The target is a thioredoxin domain-containing protein from Alteromonadales.

Target sequence: MSNTSLKPADIMPSLVVSDVDEKKVDLVDRISDSPWKMIVVYRGQHCPKCTAQLNELAKVHKDFKEAGVEVVAVSGDSHEQLNKHLEKIDINFPIYYGLTIEQMTDLGLHISEPRSGAETDHPFAEPGIYVLNEKNQLQMVDISNSPFVRPDLEQLLGGIKFSRENDYPIRGTFIK

Starting minibinder: GPSPAERIRQRLDFYRDESEETDDLEELYAIAQYVRRILRKAPDSAQGKAVLAAVRAKIARLQ

Folding the sequences together gives this model.
């Protein structure tokens, strides 16, 4: 098995998913003038903590845009599941569905089976946040195996502002 | 918590307010998509129709 999991400083691979109108979109492409991009991978509509995070992200989305960061979110949910989820979230950034198991693996995400059919009907990614710089390199990454472990959004925003203002180097690149 | 009708009004208030606070076309397109989905479920909403019209007018002005 190739262990080619995405690492800091790697160029983000193509990540084709579907938008709310079922159109294919490559998430590495910019949809605005923002030089940086933040991709938020969440567990899906079955996760109350993910719902809360998406709503909180909407409250600070303008601050990320002002810091030069375009924000999107994605899950392994189906179109139908995303439509139902949109009844519970009030967001002002694009959201996508259809992240595949292969894509989750390539991104280095932890993948869980549902605990029961009542939880959801498919395996899903545990949380991940990918911050891409203007060269589409992975500048910052946070990968969690738990809905209870996720970065504080104000701290992340502050770190992004500091990094962009000071040209902070990409960390975590040691190769044995 | 809020009734379904109250939730729809709250969501439409949120999207109206957000659309007024941004000149980012991608944010405005996202907002328009979400308002259209609300209108699909509540097609007679005068508020929903007004918000969508305002967002589309703003997109047209900024393009």
């Amino acid at each position: 098995m190739s262990n080619t999991s995405l690492k800091p400083a790697d160029i983000m691979p193509s990540l084709v998913v579907s938008d709310v109108d079922e159109k294919k979109v490559d998430l590495v492409d910019r949809i605005s003038d923002s030089p940086w991009k933040m991709i938020v991978v969440y567990r899906g509509q079955h996760c109350p903590k993910c719902t809360a995070q998406l709503n909180e992200l909407a409250k600070v989305h303008k601050d990320f845009k002002e810091a030069g960061v375009e924000v999107v979110a994605v899950s392994g949910d189906s179109h139908e599941q995303l439509n139902k989820h949109l009844e519970k979230i009030d967001i002002n950034f694009p959201i996508y569905y259809g992240l595949t198991i292969e894509q989750m693996t390539d991104l280095g995400l932890h993948i869980s089976e549902p605990r029961s059919g009542a939880e959801t009907d498919h395996p899903f990614a545990e949380p991940g946040i990918y911050v891409l710089n203007e060269k589409n390199q992975l500048q910052m990454v946070d990968i969690s195996n738990s809905p209870f472990v996720r970065p504080d959004l104000e701290q992340l925003l502050g770190g992004i502002k500091f990094s962009r203002e000071n040209d902070y180097p990409i960390r975590g690149t040691f190769i044995k | 918590g809020p009734s379904p009708a109250e939730r729809i009004r709250q969501r439409l208030d949120f999207y109206r307010d957000e659309s007024e606070e941004t000149d980012d076309l991608e944010e405005l397109y996202a907002i328009a998509q979400y308002v259209r989905r609300i209108l699909r479920k509540a097609p007679d909403s005068a508020q929903g129709k007004a918000v969508l019209a305002a967002v589309r007018a703003k997109i047209a002005r900024l393009q």

All structures and outcomes here are computed predictions, and none has been checked by experiment.

## Step 1: Position 27

What happens when Glu27, in the binder's second helix, changes to Asp?

Result: The change is predicted to be harmful relative to the starting design, our first baseline. Glu27 rests against the target's His61 and hydrogen-bonds to it. Asp is one carbon shorter and may not reach, though the variant has no reliable bound structure to confirm this.

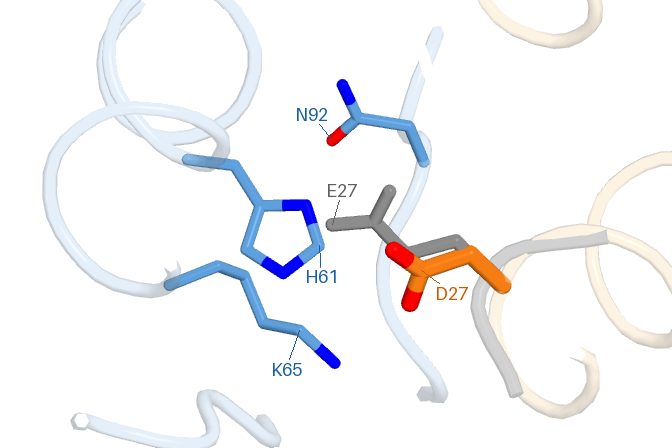
Glu27 to Asp, with the old side chain in gray, the new one in orange and target residues His61, Lys65 and Asn92 in blue. Here and below, any dashes link polar atoms that lie close in one sampled model; the description keeps to bonds found in a majority of the models.

## Step 2: Positions 11 and 30

How does the binder fare with Arg11 to His and Ala30 to Ile?

Result: The pair is expected to reduce affinity. Arg11, in helix 1, forms a salt bridge with target Asp90 and a hydrogen bond to the Leu86 backbone. The shorter, mostly neutral His would struggle to do either, while Ile30 may crowd the target loop beside helix 2. The variant cannot be placed with confidence.

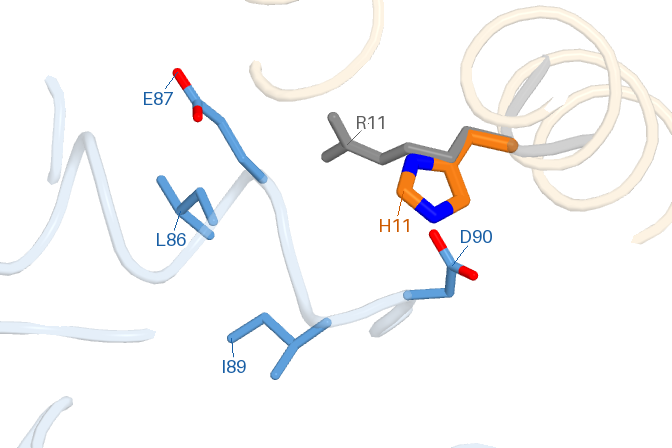
Arg11 to His, overlaid on the baseline pose, with target Leu86, Glu87 and Asp90.

## Step 3: Positions 7 and 21

What about Arg7 to Gln and Glu21 to Phe, both in helix 1?

Result: Together they are predicted to be very harmful. Gln lacks the charge for Arg7's salt bridge to target Asp90, and Phe puts a greasy ring where Glu21 only grazes target Lys62. With the binding mode uncertain, either could be responsible.

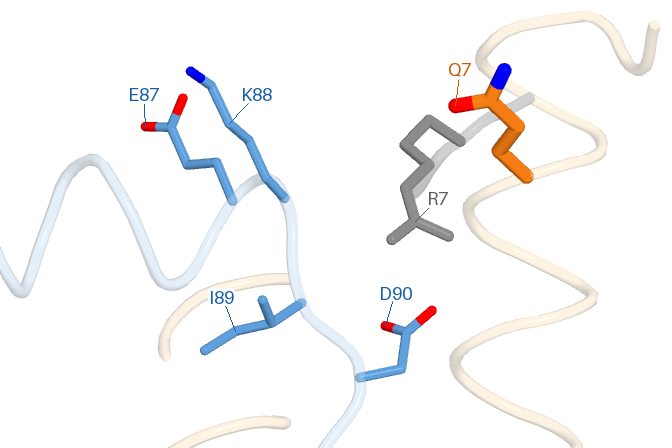
Arg7 to Gln beside target residues Glu87 through Asp90.

## Step 4: Positions 14 and 21

What follows from Phe14 to Asp with Glu21 to Gln?

Result: These helix 1 changes are expected to reduce affinity. Phe14 lies against target Asp90 and Ile91, so Asp would replace a packing surface with a negative charge near another. That seems more disruptive than neutralizing the peripheral Glu21, but no dependable structure emerges to support the idea.

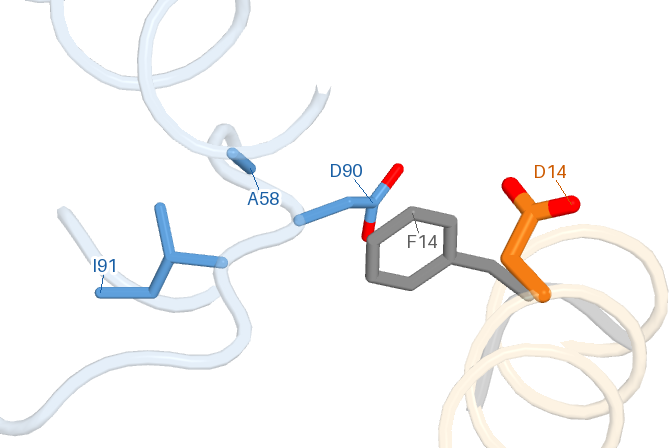
Phe14 to Asp, overlaid on the baseline pose, with target Ala58, Asp90 and Ile91.

## Step 5: Positions 27 and 34

How does Glu27 to Asp do alongside Tyr34 to Phe?

Result: This helix 2 pair is predicted to be harmful. Tyr34 nestles among target Leu86, Ile91 and Ile95 and hydrogen-bonds to the backbone of Phe93 and Ile95. Phe keeps the ring but lacks the hydroxyl. Its own cost is unclear, since the pose is unresolved and Asp27 alone already fares worse.

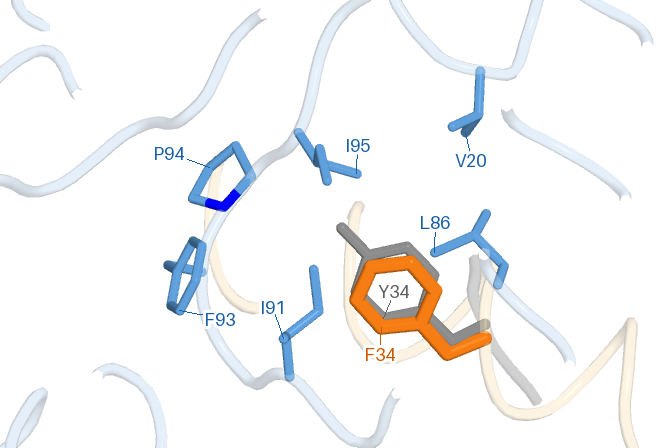
Tyr34 to Phe among target Leu86, Ile91, Phe93 and Ile95.

## Step 6: Positions 7 and 18

What do Arg7 to Asp and Glu18 to Tyr do in helix 1?

Result: They are expected to reduce affinity sharply. Reversing the charge at position 7 probably turns attraction to target Asp90 into repulsion, and bulky Tyr may not preserve Glu18's hydrogen bond to target Asn92. No convincing complex is predicted.

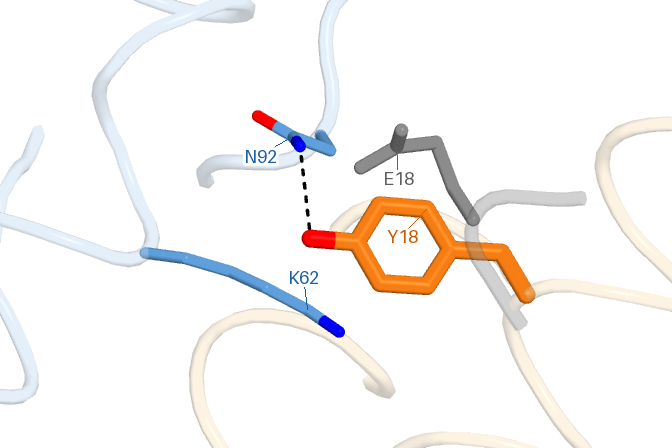
Glu18 to Tyr near target Lys62 and Asn92.

## Step 7: Positions 24 and 34

What if the changes are Asp24 to Asn and Tyr34 to Ile?

Result: The combination is predicted to be very harmful. Asp24, in the loop before helix 2, makes a salt bridge with target Lys65 that neutral Asn cannot. Ile stays hydrophobic but cannot copy Tyr34's hydrogen bonds to the target backbone. Both losses are plausible causes, although the variant's placement is uncertain.

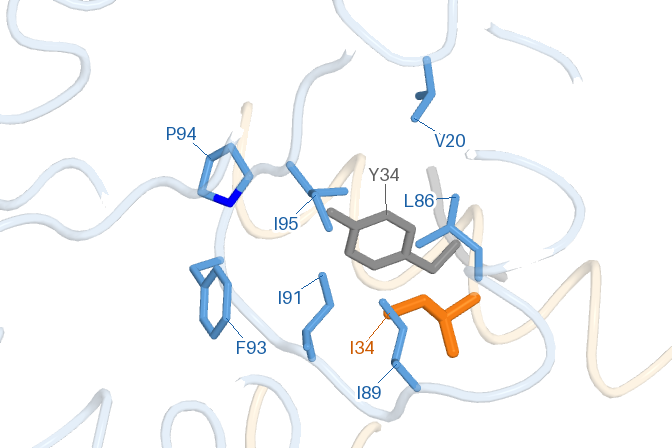
Tyr34 to Ile with target Val20, Leu86, Ile91, Phe93 and Ile95.

## Step 8: Positions 7 and 30

Where do Arg7 to His and Ala30 to Phe leave the design?

Result: Reduced affinity is expected. His is a poor stand-in for Arg opposite target Asp90. Ala30 just brushes target Asn92, Phe93 and Pro94, where a ring may not fit. Without a trustworthy pose, both explanations remain inferences.

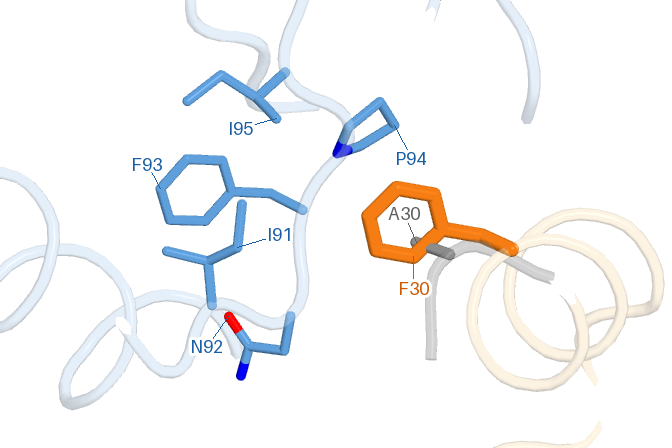
Ala30 to Phe beside target residues Ile91 through Ile95.

## Step 9: Positions 14 and 41

What is the effect of Phe14 to Arg plus Lys41 to Arg?

Result: This step is predicted to be strongly harmful. Arg41, in helix 2, could in principle keep the salt bridge to target Glu87. Losing Phe14's aromatic packing against target Asp90 and Ile91 may matter more, but the changes come together and yield no clear binding mode.

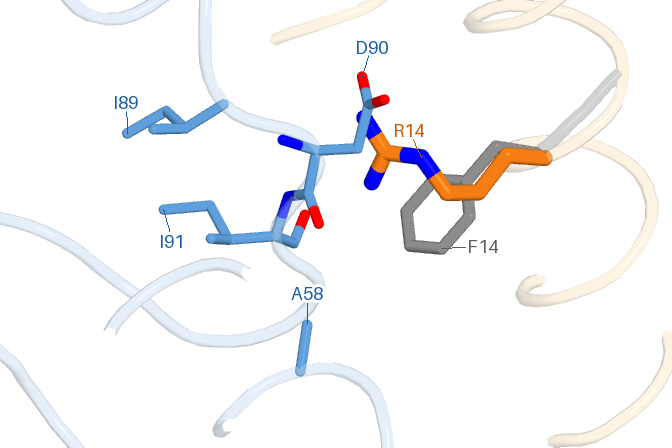
Phe14 to Arg, overlaid on the baseline pose, with target Ile89, Asp90 and Ile91.

## Step 10: Positions 26 and 36

How does helix 2 take Glu26 to Asp and Arg36 to Leu?

Result: The changes are expected to reduce affinity. Leu cannot maintain Arg36's salt bridge with target Asp21, and shortening Glu26 may alter its fit against target Ile31 and Ser32. The modelled complex is too uncertain to say more.

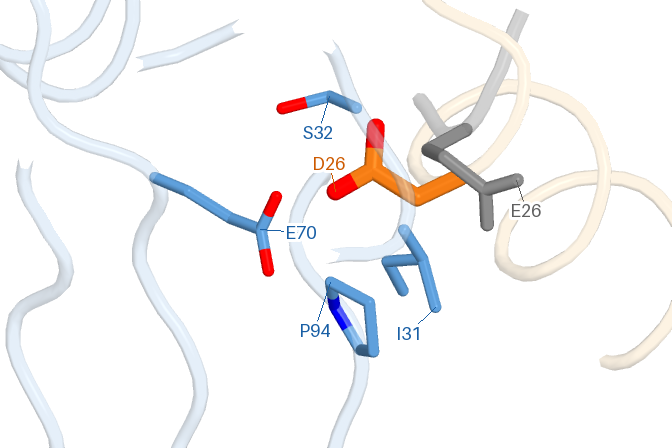
Glu26 to Asp near target Ile31, Ser32, Glu70 and Pro94.

## Step 11: Positions 27 and 37

What comes of pairing Glu27 to Asp with Arg37 to Val?

Result: The pair is expected to enhance affinity greatly and becomes the baseline. In helix 2, position 37 gives up a salt bridge to target Asp21 and hydrogen bonds to Asn83 and the Val20 backbone. Val instead sits against the target's Val20 and Leu86, while Asp27 trades target His61 for a salt bridge with Lys65.

Since Asp27 alone is unfavorable in step 1, Val37 makes the difference, at least in this pairing. A compact nonpolar side chain probably suits this hydrophobic patch better than a long, charged one.

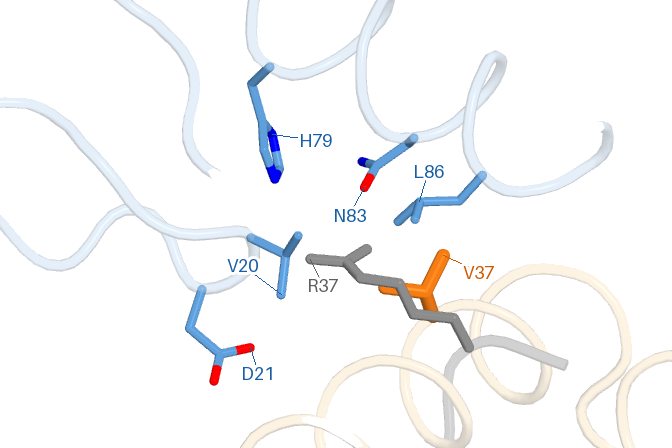
Arg37 to Val with target Val20, Asp21, Asn83 and Leu86.

## Step 12: Positions 18 and 36

How does this baseline respond to Glu18 to Leu and Arg36 to Lys?

Result: The changes are predicted to be very harmful. Leu18 still touches target Asn92 but loses the hydrogen bond. Lys36 hardly reaches target Asp21, Arg36's salt bridge partner, which suggests that reach matters as well as charge. Either loss could contribute.

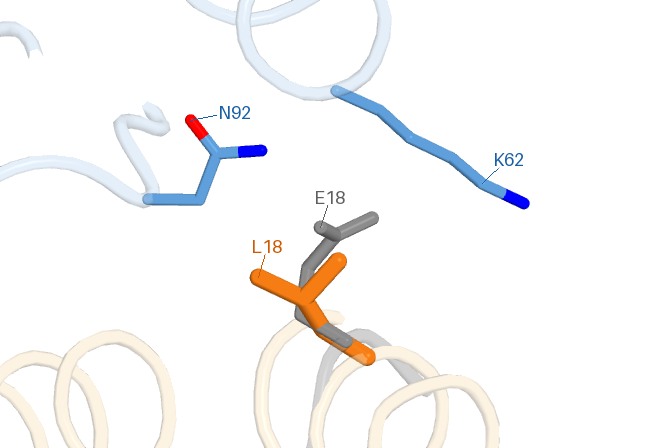
Glu18 to Leu near target Lys62 and Asn92.

## Step 13: Position 14

What does Phe14 to Asn do on its own?

Result: It is expected to reduce affinity substantially. Asn makes no lasting contact where the ring leaned on target Asp90 and Ile91. The binder shifts, with Arg7 losing its hold on target Glu87 and Asp90, and Arg11 its bond to the Leu86 backbone. Phe14 appears to anchor helix 1 in this baseline.

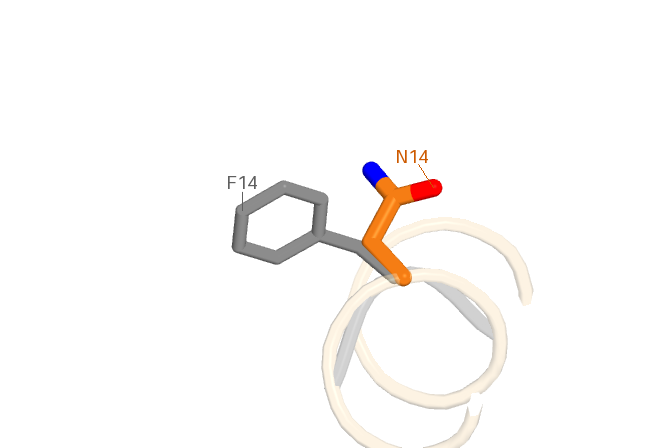
Phe14 to Asn, with the old binder overlaid on the new pose and no target residue near enough to draw.

## Step 14: Position 26

And what about Glu26 to Ala, near the start of helix 2?

Result: This change is predicted to be helpful and is carried forward. Ala26 keeps the contact with target Ile31 and adds Pro94. The binder repositions, bringing Leu25 and Tyr29 onto target Ile31 and Ala30 onto Asn92. The same Arg7 and Arg11 bonds disappear as in step 13, but a small, uncharged side chain may let helix 2 settle closely enough to compensate.

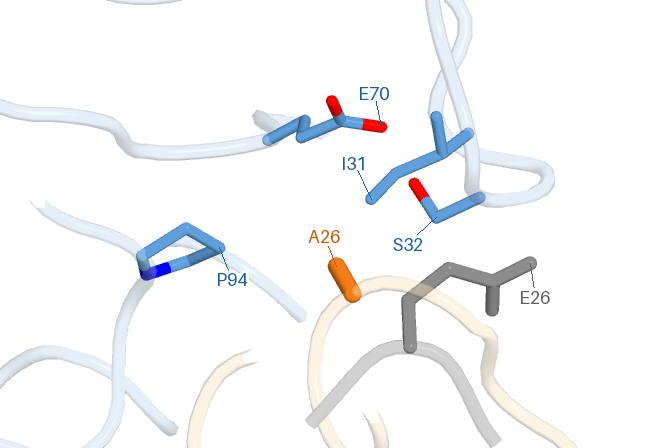
Glu26 to Ala with target Ile31, Ser32, Glu70 and Pro94.

## Step 15: Positions 30 and 33

How do Ala30 to Asn and Gln33 to Trp compare with the new baseline?

Result: A large reduction in affinity is expected. Ala30 now fits against target Asn92 and Phe93, while Gln33, a helical turn away, touches target Val20 and hydrogen-bonds to the Phe93 and Ile95 backbone. Larger residues probably disrupt this close fit, though no reliable pose shows how.

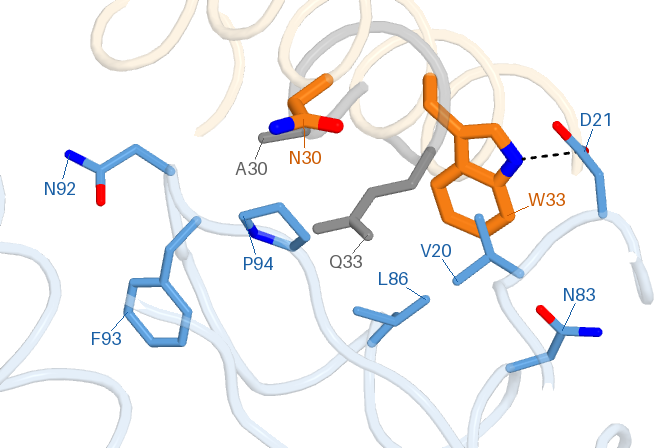
Gln33 to Trp and Ala30 to Asn near target Val20, Leu86, Asn92 and Phe93.

## Step 16: Positions 24 and 33

What happens with Asp24 to Leu and Gln33 to Tyr?

Result: This pair is predicted to be severely harmful. Leu removes the charge facing target Lys65, and Tyr is unlikely to reproduce the backbone hydrogen bonds of Gln33's amide. Where this variant would sit is unclear.

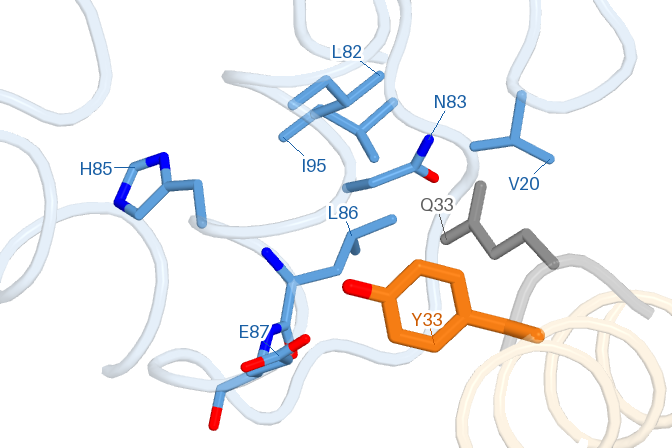
Gln33 to Tyr, overlaid on the baseline pose, with target Val20, Asn83, Leu86 and Ile95.

## Step 17: Positions 15 and 34

What is the outcome of Tyr15 to Ala with Tyr34 to Arg?

Result: The changes are expected to enhance affinity, and both join the baseline. Tyr15, in helix 1, only skims target Asp90, and Ala has no stable contact. Arg34 merely grazes target Asp90 and Ile91, giving up Tyr34's packing and its hydrogen bonds to the Ile89 and Ile91 backbone. Elsewhere, binder Arg40 gains a salt bridge with target Glu87, but contacts at the changed positions do not explain the improvement.

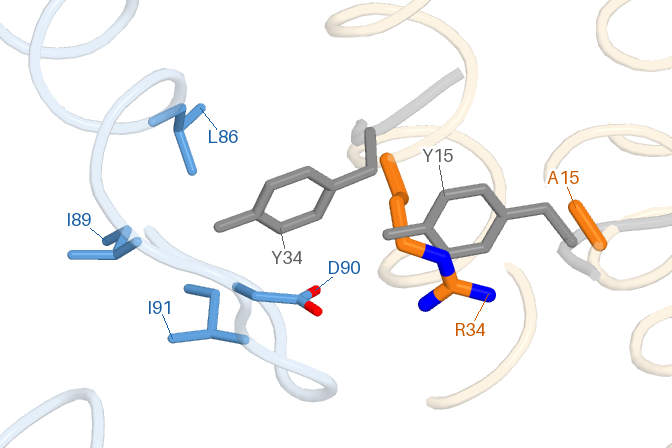
Tyr34 to Arg and Tyr15 to Ala with target Leu86, Ile89, Asp90 and Ile91.

## Step 18: Positions 30 and 56

How do Ala30 to Val and Arg56 to Glu affect the design?

Result: They are predicted to be very harmful. Val30 retains contact with target Asn92 and Phe93 and adds Pro94. In helix 3, however, Glu56 replaces a salt bridge to target Asp21 with a nearby like charge. Repulsion is the likelier cause, although Val30's effect is not isolated.

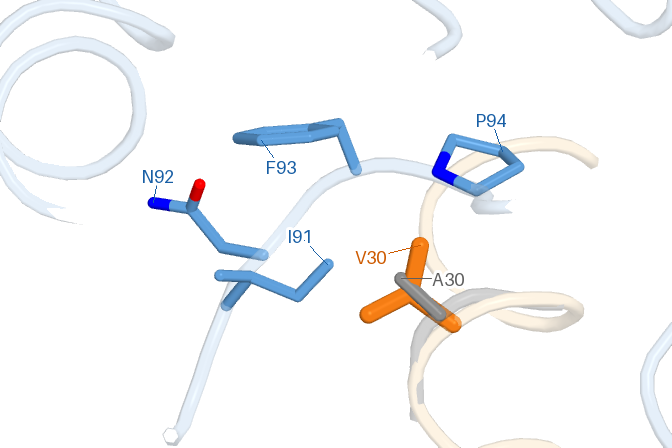
Ala30 to Val beside target residues Ile91 through Pro94.

## What this target wants

The best design comes from step 17 and is predicted to bind far better than the start. It carries Tyr15 to Ala, Glu26 to Ala, Glu27 to Asp, Tyr34 to Arg and Arg37 to Val.

Final sequence: GPSPAERIRQRLDFARDESEETDDLADLYAIAQRVRVILRKAPDSAQGKAVLAAVRAKIARLQ

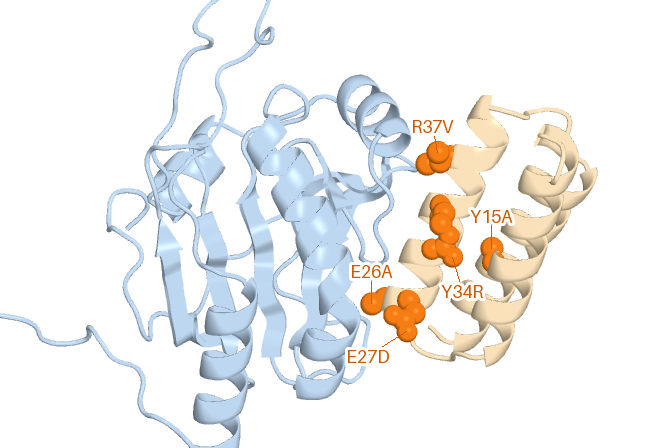
The final complex, with the target in pale blue, the binder in pale orange and side chains that differ from the start as orange spheres.

The predictions favor an interface carried by helix 2, with nonpolar side chains facing the target's hydrophobic patches. Binder Leu25, Ala26 and Tyr29 gather around target Ile31, Ala30 fits against Asn92 and Phe93, and Val37 rests on Leu86 and Glu87. Among them, binder Gln33 supplies an amide for the target's backbone at Phe93 and Ile95.

Around that core, they favor complementary charges. Binder Asp24 and Asp27 pair with target Lys65, Arg36 and Arg56 with target Asp21, and Arg40 with target Glu80 and Glu87.

The clearest things to avoid are Glu at binder position 26, Arg at 37 and a polar replacement for Phe14, although Phe14 is varied only before the binder repositions. Paired changes also argue, less directly, against bulk at 30 and 33, neutralizing Asp24, replacing Arg36 and placing an acid opposite target Asp21.